# Redesigning a minibinder against the Thoeris protein ThsB

Target, a ThsB TIR-like domain-containing protein from Gammaproteobacteria: MANRIFVSYNFNDREISRSIKSFTQSYGGPVRGNFLFVENDVSAYGDTAIDKEIKEVMSGCDSAFFVIGNNNHNSPWINREVVLAMSKGLKIVVSRFPNTNGGVPSQLRNIPYTEVQWIPSNIAKELNK

Starting binder, 63 residues: MTSEEVDAEVLRNINILDSKKEFDKDSEDIVDYLIDLFAEFGDKLSPEVKSILIKALQKYNPK

This is the structural model for those sequences.
Amino acid sequence: MANRIFVSYNFNDREISRSIKSFTQSYGGPVRGNFLFVENDVSAYGDTAIDKEIKEVMSGCDSAFFVIGNNNHNSPWINREVVLAMSKGLKIVVSRFPNTNGGVPSQLRNIPYTEVQWIPSNIAKELNK
Amino acid sequence: MTSEEVDAEVLRNINILDSKKEFDKDSEDIVDYLIDLFAEFGDKLSPEVKSILIKALQKYNPK
């Protein structure tokens, strides 16, 4: 019954990382499932190796959760994750972390997704199915 | 690339995928290329071609 959720966020932001972990039932939160993400910095393995790992992780997921912070990533990399998630049929949920104003990945305008406020119960409602 | 060029390149590659007898390594490369085109130039796609591309990607790159 555990959902598998690909999560995309700036992993250098420890506040986001702690908040996301607290959302799961294992930590007392309302999300039934596990967050899966690519933890490694891209610098060691290059873009091709990271892309392959993202595809493999996404193939095991039911949904993709994109966290928007202060780092605006209209880069091809973030937009590629968005397109990959859509292509693999993942349910795409987007939420902005509080007190941030970074840009939303531009290709979200070209695909179906659900935006929710950063409220654990609202996020869980979308991610739980 | 211009909007016309992106539309044409997407349709050309989808036609190649649709014409293949089997899904092989060349098919995988074409799918990756289509994903790259969408990620970089998706805003330049006409609504019609965008819809076609979305359907093709979901058909050819499932879970």

The site is mostly helical. Target V83, L84, M86 and I111 form a hydrophobic patch, bordered by basic K55, R80 and K88 and polar S87 and N110. The binder meets it with helix 2, helix 3 and its C-terminal loop. Below, substituted positions belong to the binder and their contact partners to the target.

All structures and binding effects here are computed predictions, not measurements. Each design is built on the incumbent, the best so far, and compared with it.

## Design 1: I35D + A39T + D43H + P62W

I35 rests on target R80, V83 and L84, and A39 on N79 and R80. D43 hydrogen-bonds to N110, and the P62 backbone to K88. When binding is assessed, this variant is predicted to bind far less strongly, so the starting binder stays.

No reliable placement emerges. Burying aspartate against hydrophobic residues is one plausible cost.

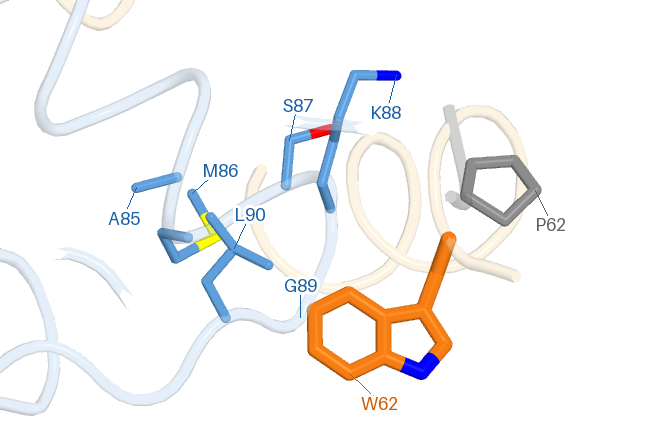
P62W overlaid on the incumbent's pose near target S87, K88 and L90, with the old side chain gray, the new one orange and target residues blue. Throughout, dashed lines are the polar contacts of just the one model drawn; the text goes by what most predictions agree on, which may be fewer bonds.

## Design 2: F38Y + A39Q + E40Q + K63Q

F38 lies against target V83, M86, N110 and I111, while A39 sits by N79 and R80. K63 pairs with D62 and touches C61, K88 and L90; E40 has no stable partner. Here is what the set does: it sharply lowers predicted affinity, and is dropped.

The binding geometry is uncertain. Larger side chains at 38 and 39 may crowd the interface, and glutamine cannot form K63's salt bridge.

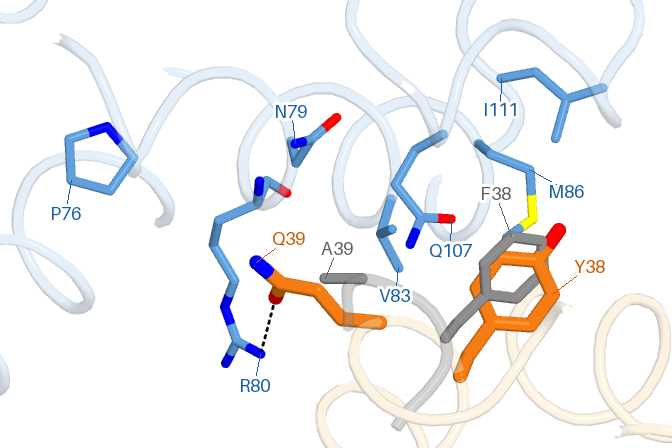
F38Y and A39Q near target N79, R80, V83 and M86.

## Design 3: I35S + F38S + I54V + K63L

I35 and F38 cover the hydrophobic patch, I54 touches target M86, and K63 pairs with D62. Predicted binding probably deteriorates, by a wide margin, and the incumbent stands.

The complex is not modelled convincingly. The serines likely remove much of the nonpolar surface that holds it together.

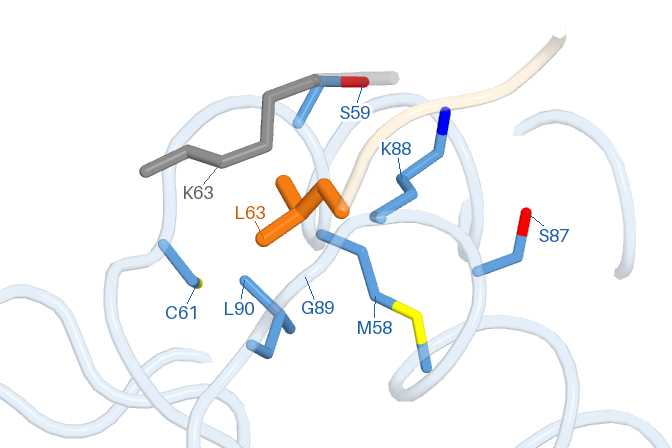
K63L overlaid on the incumbent's pose near target C61, K88 and L90.

## Design 4: K21E + K50R + S51D + I54K

On helix 3, K50 hydrogen-bonds to target N110 and I54 leans on M86. Binder K21 and S51 make no lasting contact. The prediction: a better binder, which becomes the incumbent.

K54 keeps the M86 contact and adds a hydrogen bond to the N110 backbone. R50 lies against N110, here without a hydrogen bond, and binder E21 and D51 remain free. Lysine may suit this edge because its carbon chain can cover methionine while its amine reaches a carbonyl, though its contribution is not isolated.

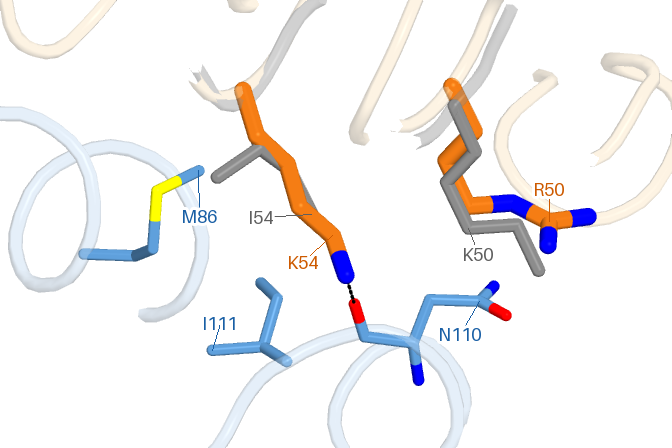
I54K and K50R beside target M86, N110 and I111.

## Design 5: D32Q + I35W + D36W + R50S

D32 forms salt bridges with target K55 and R80, although it is also near the like-charged target D51. D36 pairs with R80, I35 touches R80 and V83, and R50 touches N110. The variant is predicted to bind much more weakly than the incumbent and is set aside.

It has no dependable pose. Losing both acids facing R80 while adding bulky tryptophans could explain this.

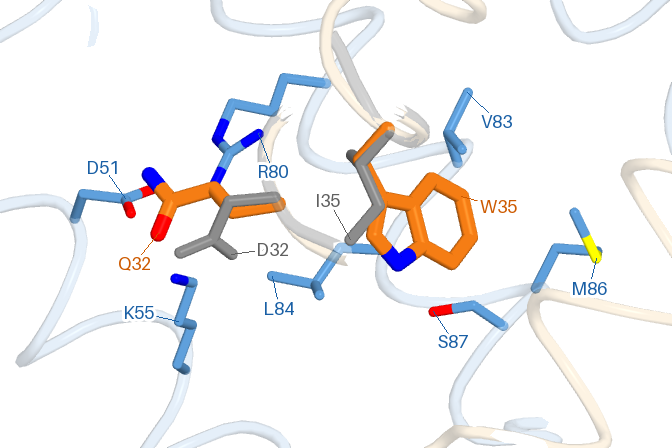
I35W and D32Q overlaid on the incumbent's pose near target D51, K55, R80 and V83.

## Design 6: D32E + I35L + F38Y + A39M

D32 pairs with target K55 and R80. I35, F38 and A39 form the core around R80 and V83, with F38 extending to M86, Q107, N110 and I111. These substitutions greatly reduce computed affinity and are not kept.

E32 preserves the salt bridges, but L35 touches only L84, and Y38 loses N110 and I111. M39 gains V83 and a backbone hydrogen bond to Q107. Elsewhere, the links from binder D43 to N110, N61 to K88 and K63 to D62 break. The core seems sensitive to shape even when its chemistry stays similar.

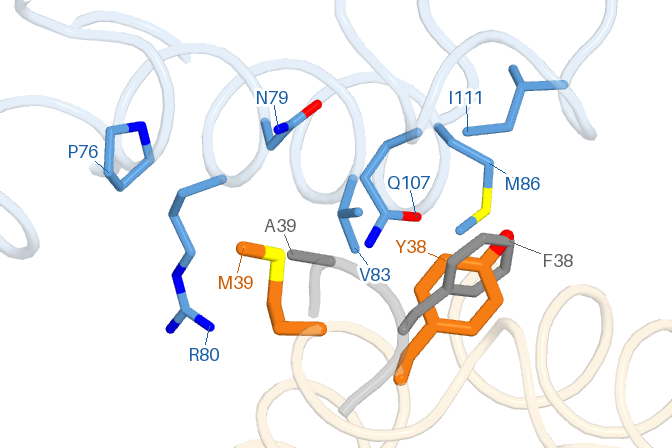
F38Y and A39M among target N79, R80, V83, M86 and Q107.

## Design 7: K25E + D26E + D29K + Y33R

These helix 2 positions have no steady partner on the target. Predicted binding probably improves, and this design takes over as incumbent.

The new residues form no steady target contacts either, so contacts do not explain the gain. Helix stabilization is possible, since E25 and K29 lie about a turn apart and could pair.

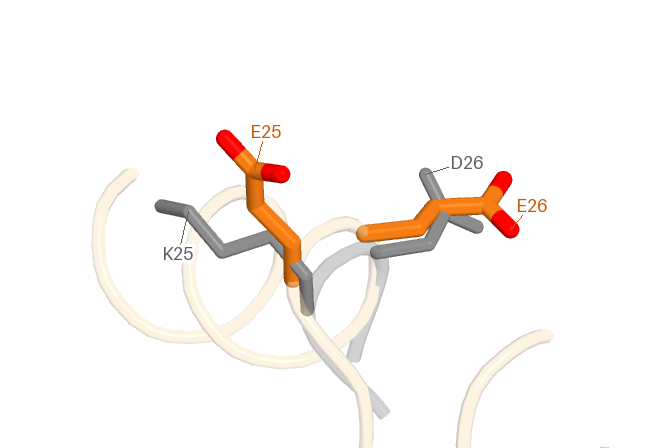
K25E and D26E, with no target residue close enough to draw.

## Design 8: F38W + K54L + P62D + K63R

F38 spans the patch from target V83 to I111, and K54 links M86 with the N110 backbone. P62 grazes K88, and K63 pairs with D62. The computed verdict: a far worse binder, leaving design 7 in place.

W38 retains V83 and hydrogen-bonds to Q107 but gives up M86, N110 and I111. L54 keeps only M86, and binder D62 and R63 make no stable contact. Binder Q58 also stops resting on M86, and N61 trades its earlier K88 contacts for a backbone hydrogen bond. The larger ring may fit poorly, and arginine does not reproduce lysine's role here.

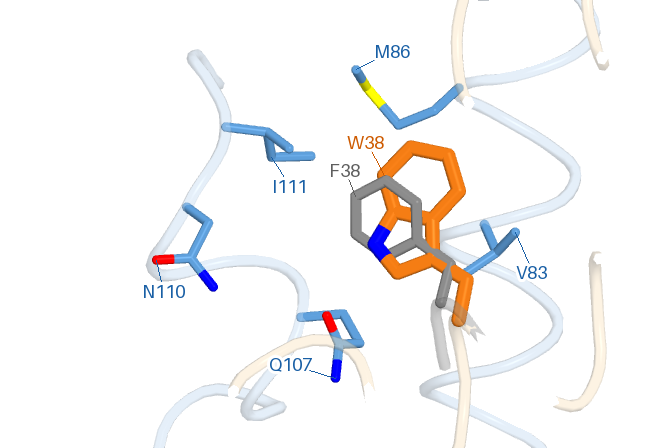
F38W near target V83, M86, Q107, N110 and I111.

## Design 9: F38N + K54E + L57V + K63E

F38 and K54 both contact target M86 and N110. L57 touches S87 and bonds to it through its backbone, and K63 pairs with D62. This variant is expected to bind far less strongly and is discarded.

Its placement is unresolved. Asparagine removes the aromatic anchor, and E63 would likely repel target D62.

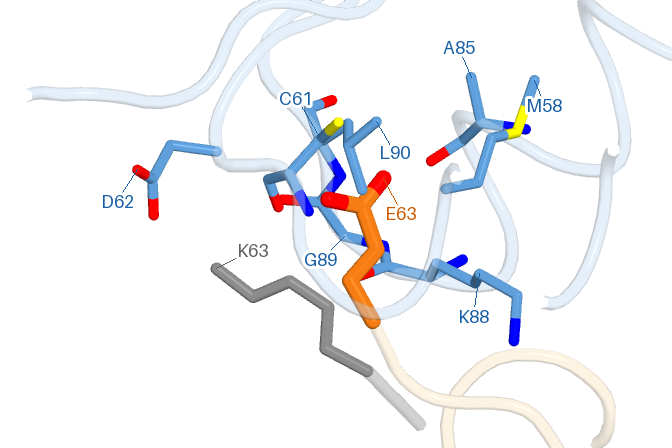
K63E overlaid on the incumbent's pose near target D62, K88 and L90.

## Design 10: D36H + A39M + D43E + L57H

D36 pairs with target R80, and in the incumbent D43 engages both R109 and N110. A39 sits against N79 and R80, and L57 against S87. The changes cut predicted affinity steeply, so the incumbent holds.

No trustworthy arrangement is found. Histidine probably cannot replace the acid facing R80, and methionine may be too large for alanine's space.

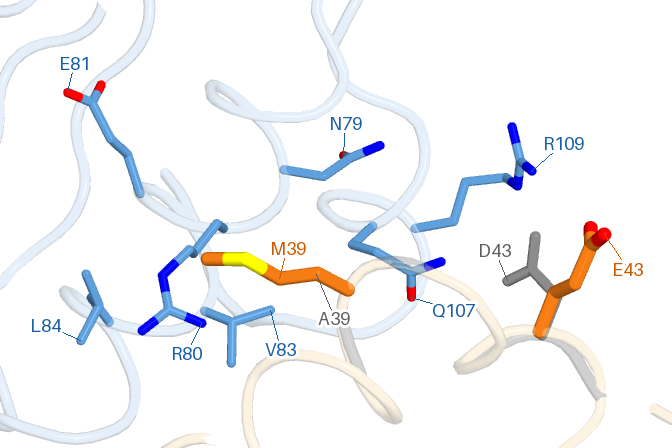
A39M and D43E overlaid on the incumbent's pose near target N79, R80, Q107 and R109.

## Design 11: I35M + G42D + D43N + R50E

I35 rests on target R80, V83 and L84, and G42 brushes Q107 and N110. D43 pairs with R109, and in the incumbent both D43 and R50 hydrogen-bond to N110. Modelled binding probably deteriorates greatly, and the set is not retained.

The pose is uncertain. Changing several neighbors of N110 together may dismantle that polar edge.

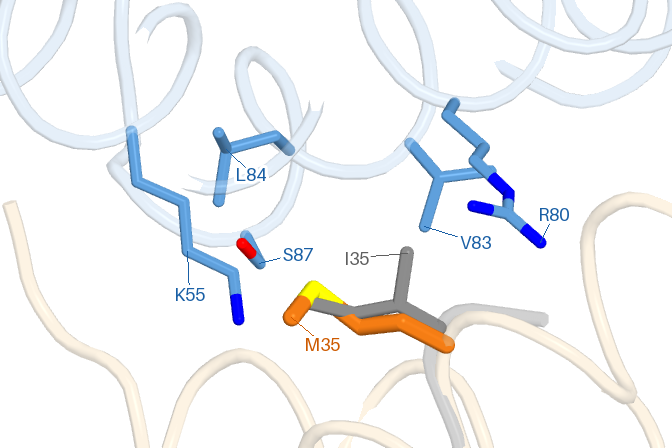
I35M near target R80, V83 and L84.

## Design 12: I35D + D36Q + Q58L + K63H

I35 and D36 both meet target R80, and K63 pairs with D62. Q58 touches M86 and S87 and hydrogen-bonds to the M86 backbone. The forecast: a much worse binder, with no change of incumbent.

The model cannot settle on a complex. Charge again enters the hydrophobic patch, and leucine lacks glutamine's hydrogen-bonding amide; either could contribute.

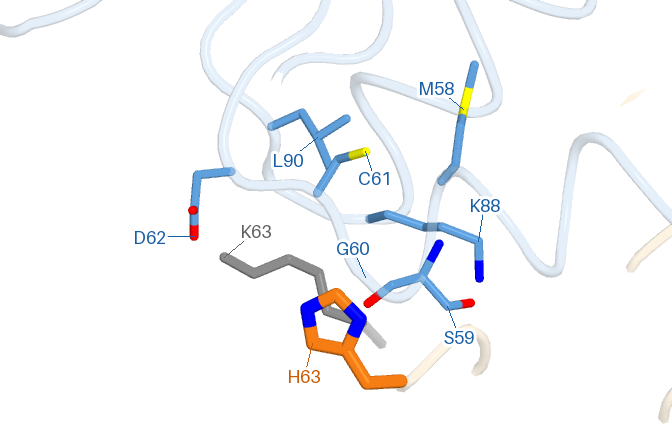
K63H overlaid on the incumbent's pose near target C61, D62, K88 and L90.

## Design 13: D32E + F38L + A39P + P62V

D32 pairs with target K55 and R80, F38 covers the patch, A39 meets N79 and R80, and P62 skims K88. The variant is computed to bind far more weakly than the incumbent, which stays.

The binder shifts: I35 leaves R80, V83 and L84 for M86 and S87, and R50 approaches the like-charged R109. L38 touches N110 and makes a backbone hydrogen bond to Q107, P39 touches V83, and E32 and V62 are disengaged. Proline may distort helix 2 while leucine underfills the phenylalanine site.

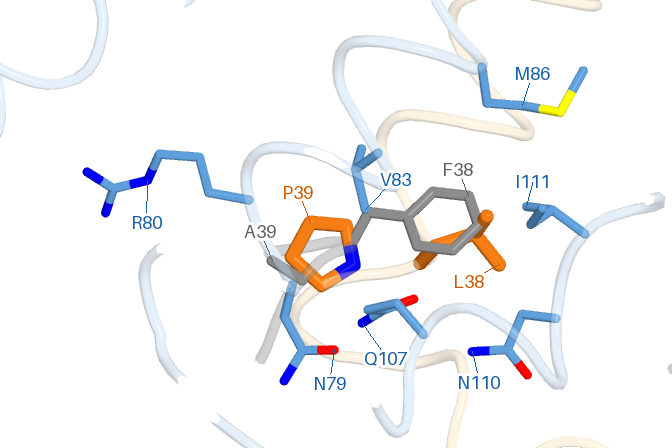
F38L and A39P near target R80, V83, Q107 and N110.

## Design 14: I35V + D36P + R50E + Q58L

I35 and D36 contact target R80, while R50 hydrogen-bonds to N110 and Q58 to the M86 backbone. This combination lowers predicted affinity heavily and is left behind.

No credible pose results. Proline removes a salt bridge and may kink helix 2, while the helix 3 changes probably sacrifice hydrogen bonds.

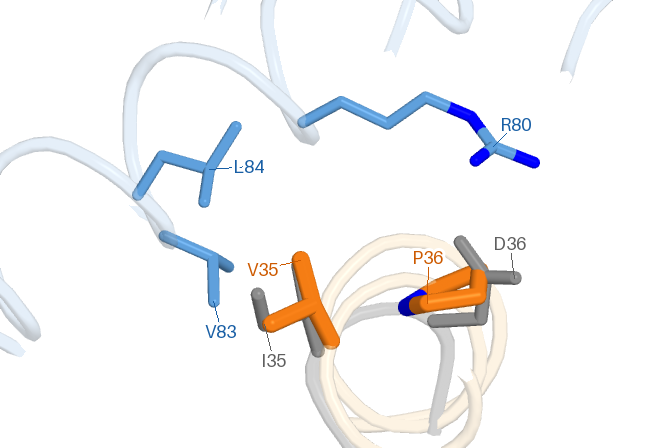
I35V and D36P beside target R80, V83 and L84.

## Design 15: D32S + F38L + K54L + L57K

D32 pairs with target K55 and R80, F38 and K54 share M86 and N110, and L57 lies on S87. Computed binding probably deteriorates severely, so the incumbent remains.

The docking is unreliable. Leucine at 54 cannot offer lysine's hydrogen bond, but the lost acid and aromatic ring may matter as much.

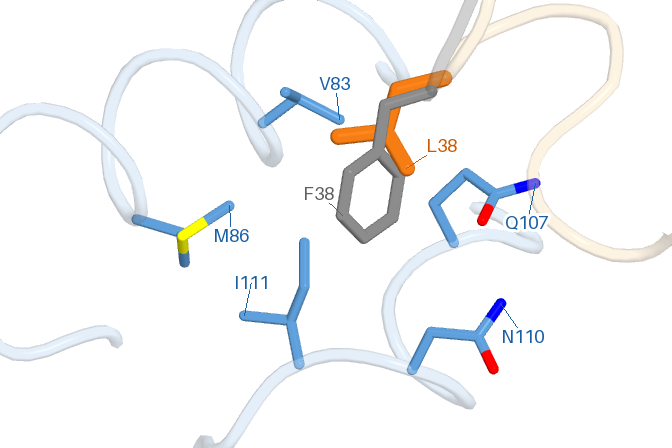
F38L overlaid on the incumbent's pose near target V83, M86 and I111.

## Design 16: D36E + G42L + N61D + K63L

D36 pairs with target R80, and G42 lightly meets Q107 and N110. N61 hydrogen-bonds to S87 and K88, and K63 pairs with D62. The prediction: a far worse binder, which is not adopted.

Its position on the target is undetermined. Leucine may not fit where glycine sits, and L63 cannot make a salt bridge.

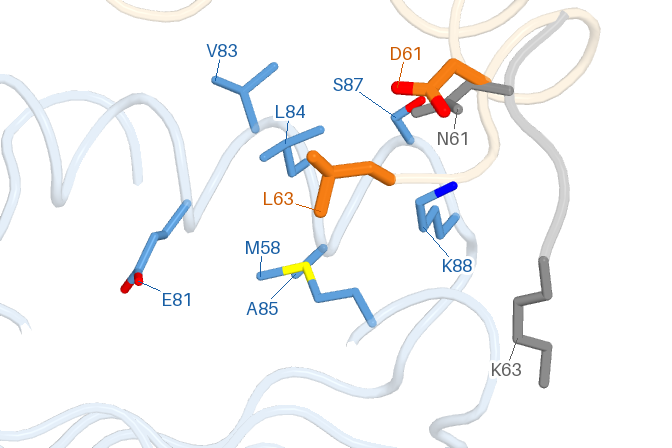
K63L and N61D overlaid on the incumbent's pose near target L84, S87 and K88.

## The resulting design

Design 7 is the best overall, carrying K21E + K25E + D26E + D29K + Y33R + K50R + S51D + I54K. It is predicted to bind far better than the starting binder, and its interface is modelled with confidence.

Final sequence: MTSEEVDAEVLRNINILDSKEEFDEESEKIVDRLIDLFAEFGDKLSPEVRDILKKALQKYNPK

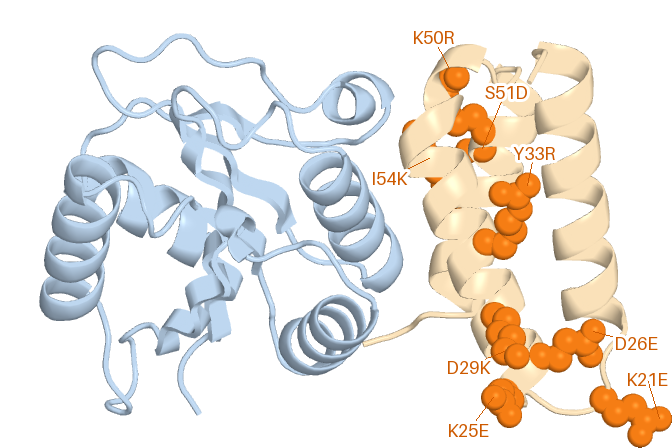
The final complex, with the target pale blue, the binder pale orange and side chains that differ from the start as orange spheres.

## What this target wants

Every design changes several positions, so preferences for single residues are inferences. The predictions favor a closely fitted hydrophobic core on binder helix 2: isoleucine at 35 against target V83 and L84, phenylalanine at 38 across V83, M86 and I111, and small residues at 39 and 42. Around it, they favor aspartates at 32, 36 and 43 facing target K55, R80 and R109.

On helix 3, they favor long basic side chains at 50 and 54 near target N110, with L57 and Q58 along M86 and S87. In the binder's tail, N61 bonds to target S87 and K88, and K63 pairs with target D62.

The predictions argue against polar residues or altered bulk in the core, proline within helix 2, and removing or reversing the paired charges. Even conservative core swaps appear only in designs that fare much worse. The predicted gains come from leaving that core intact while changing helix 3's edge and positions outside the interface.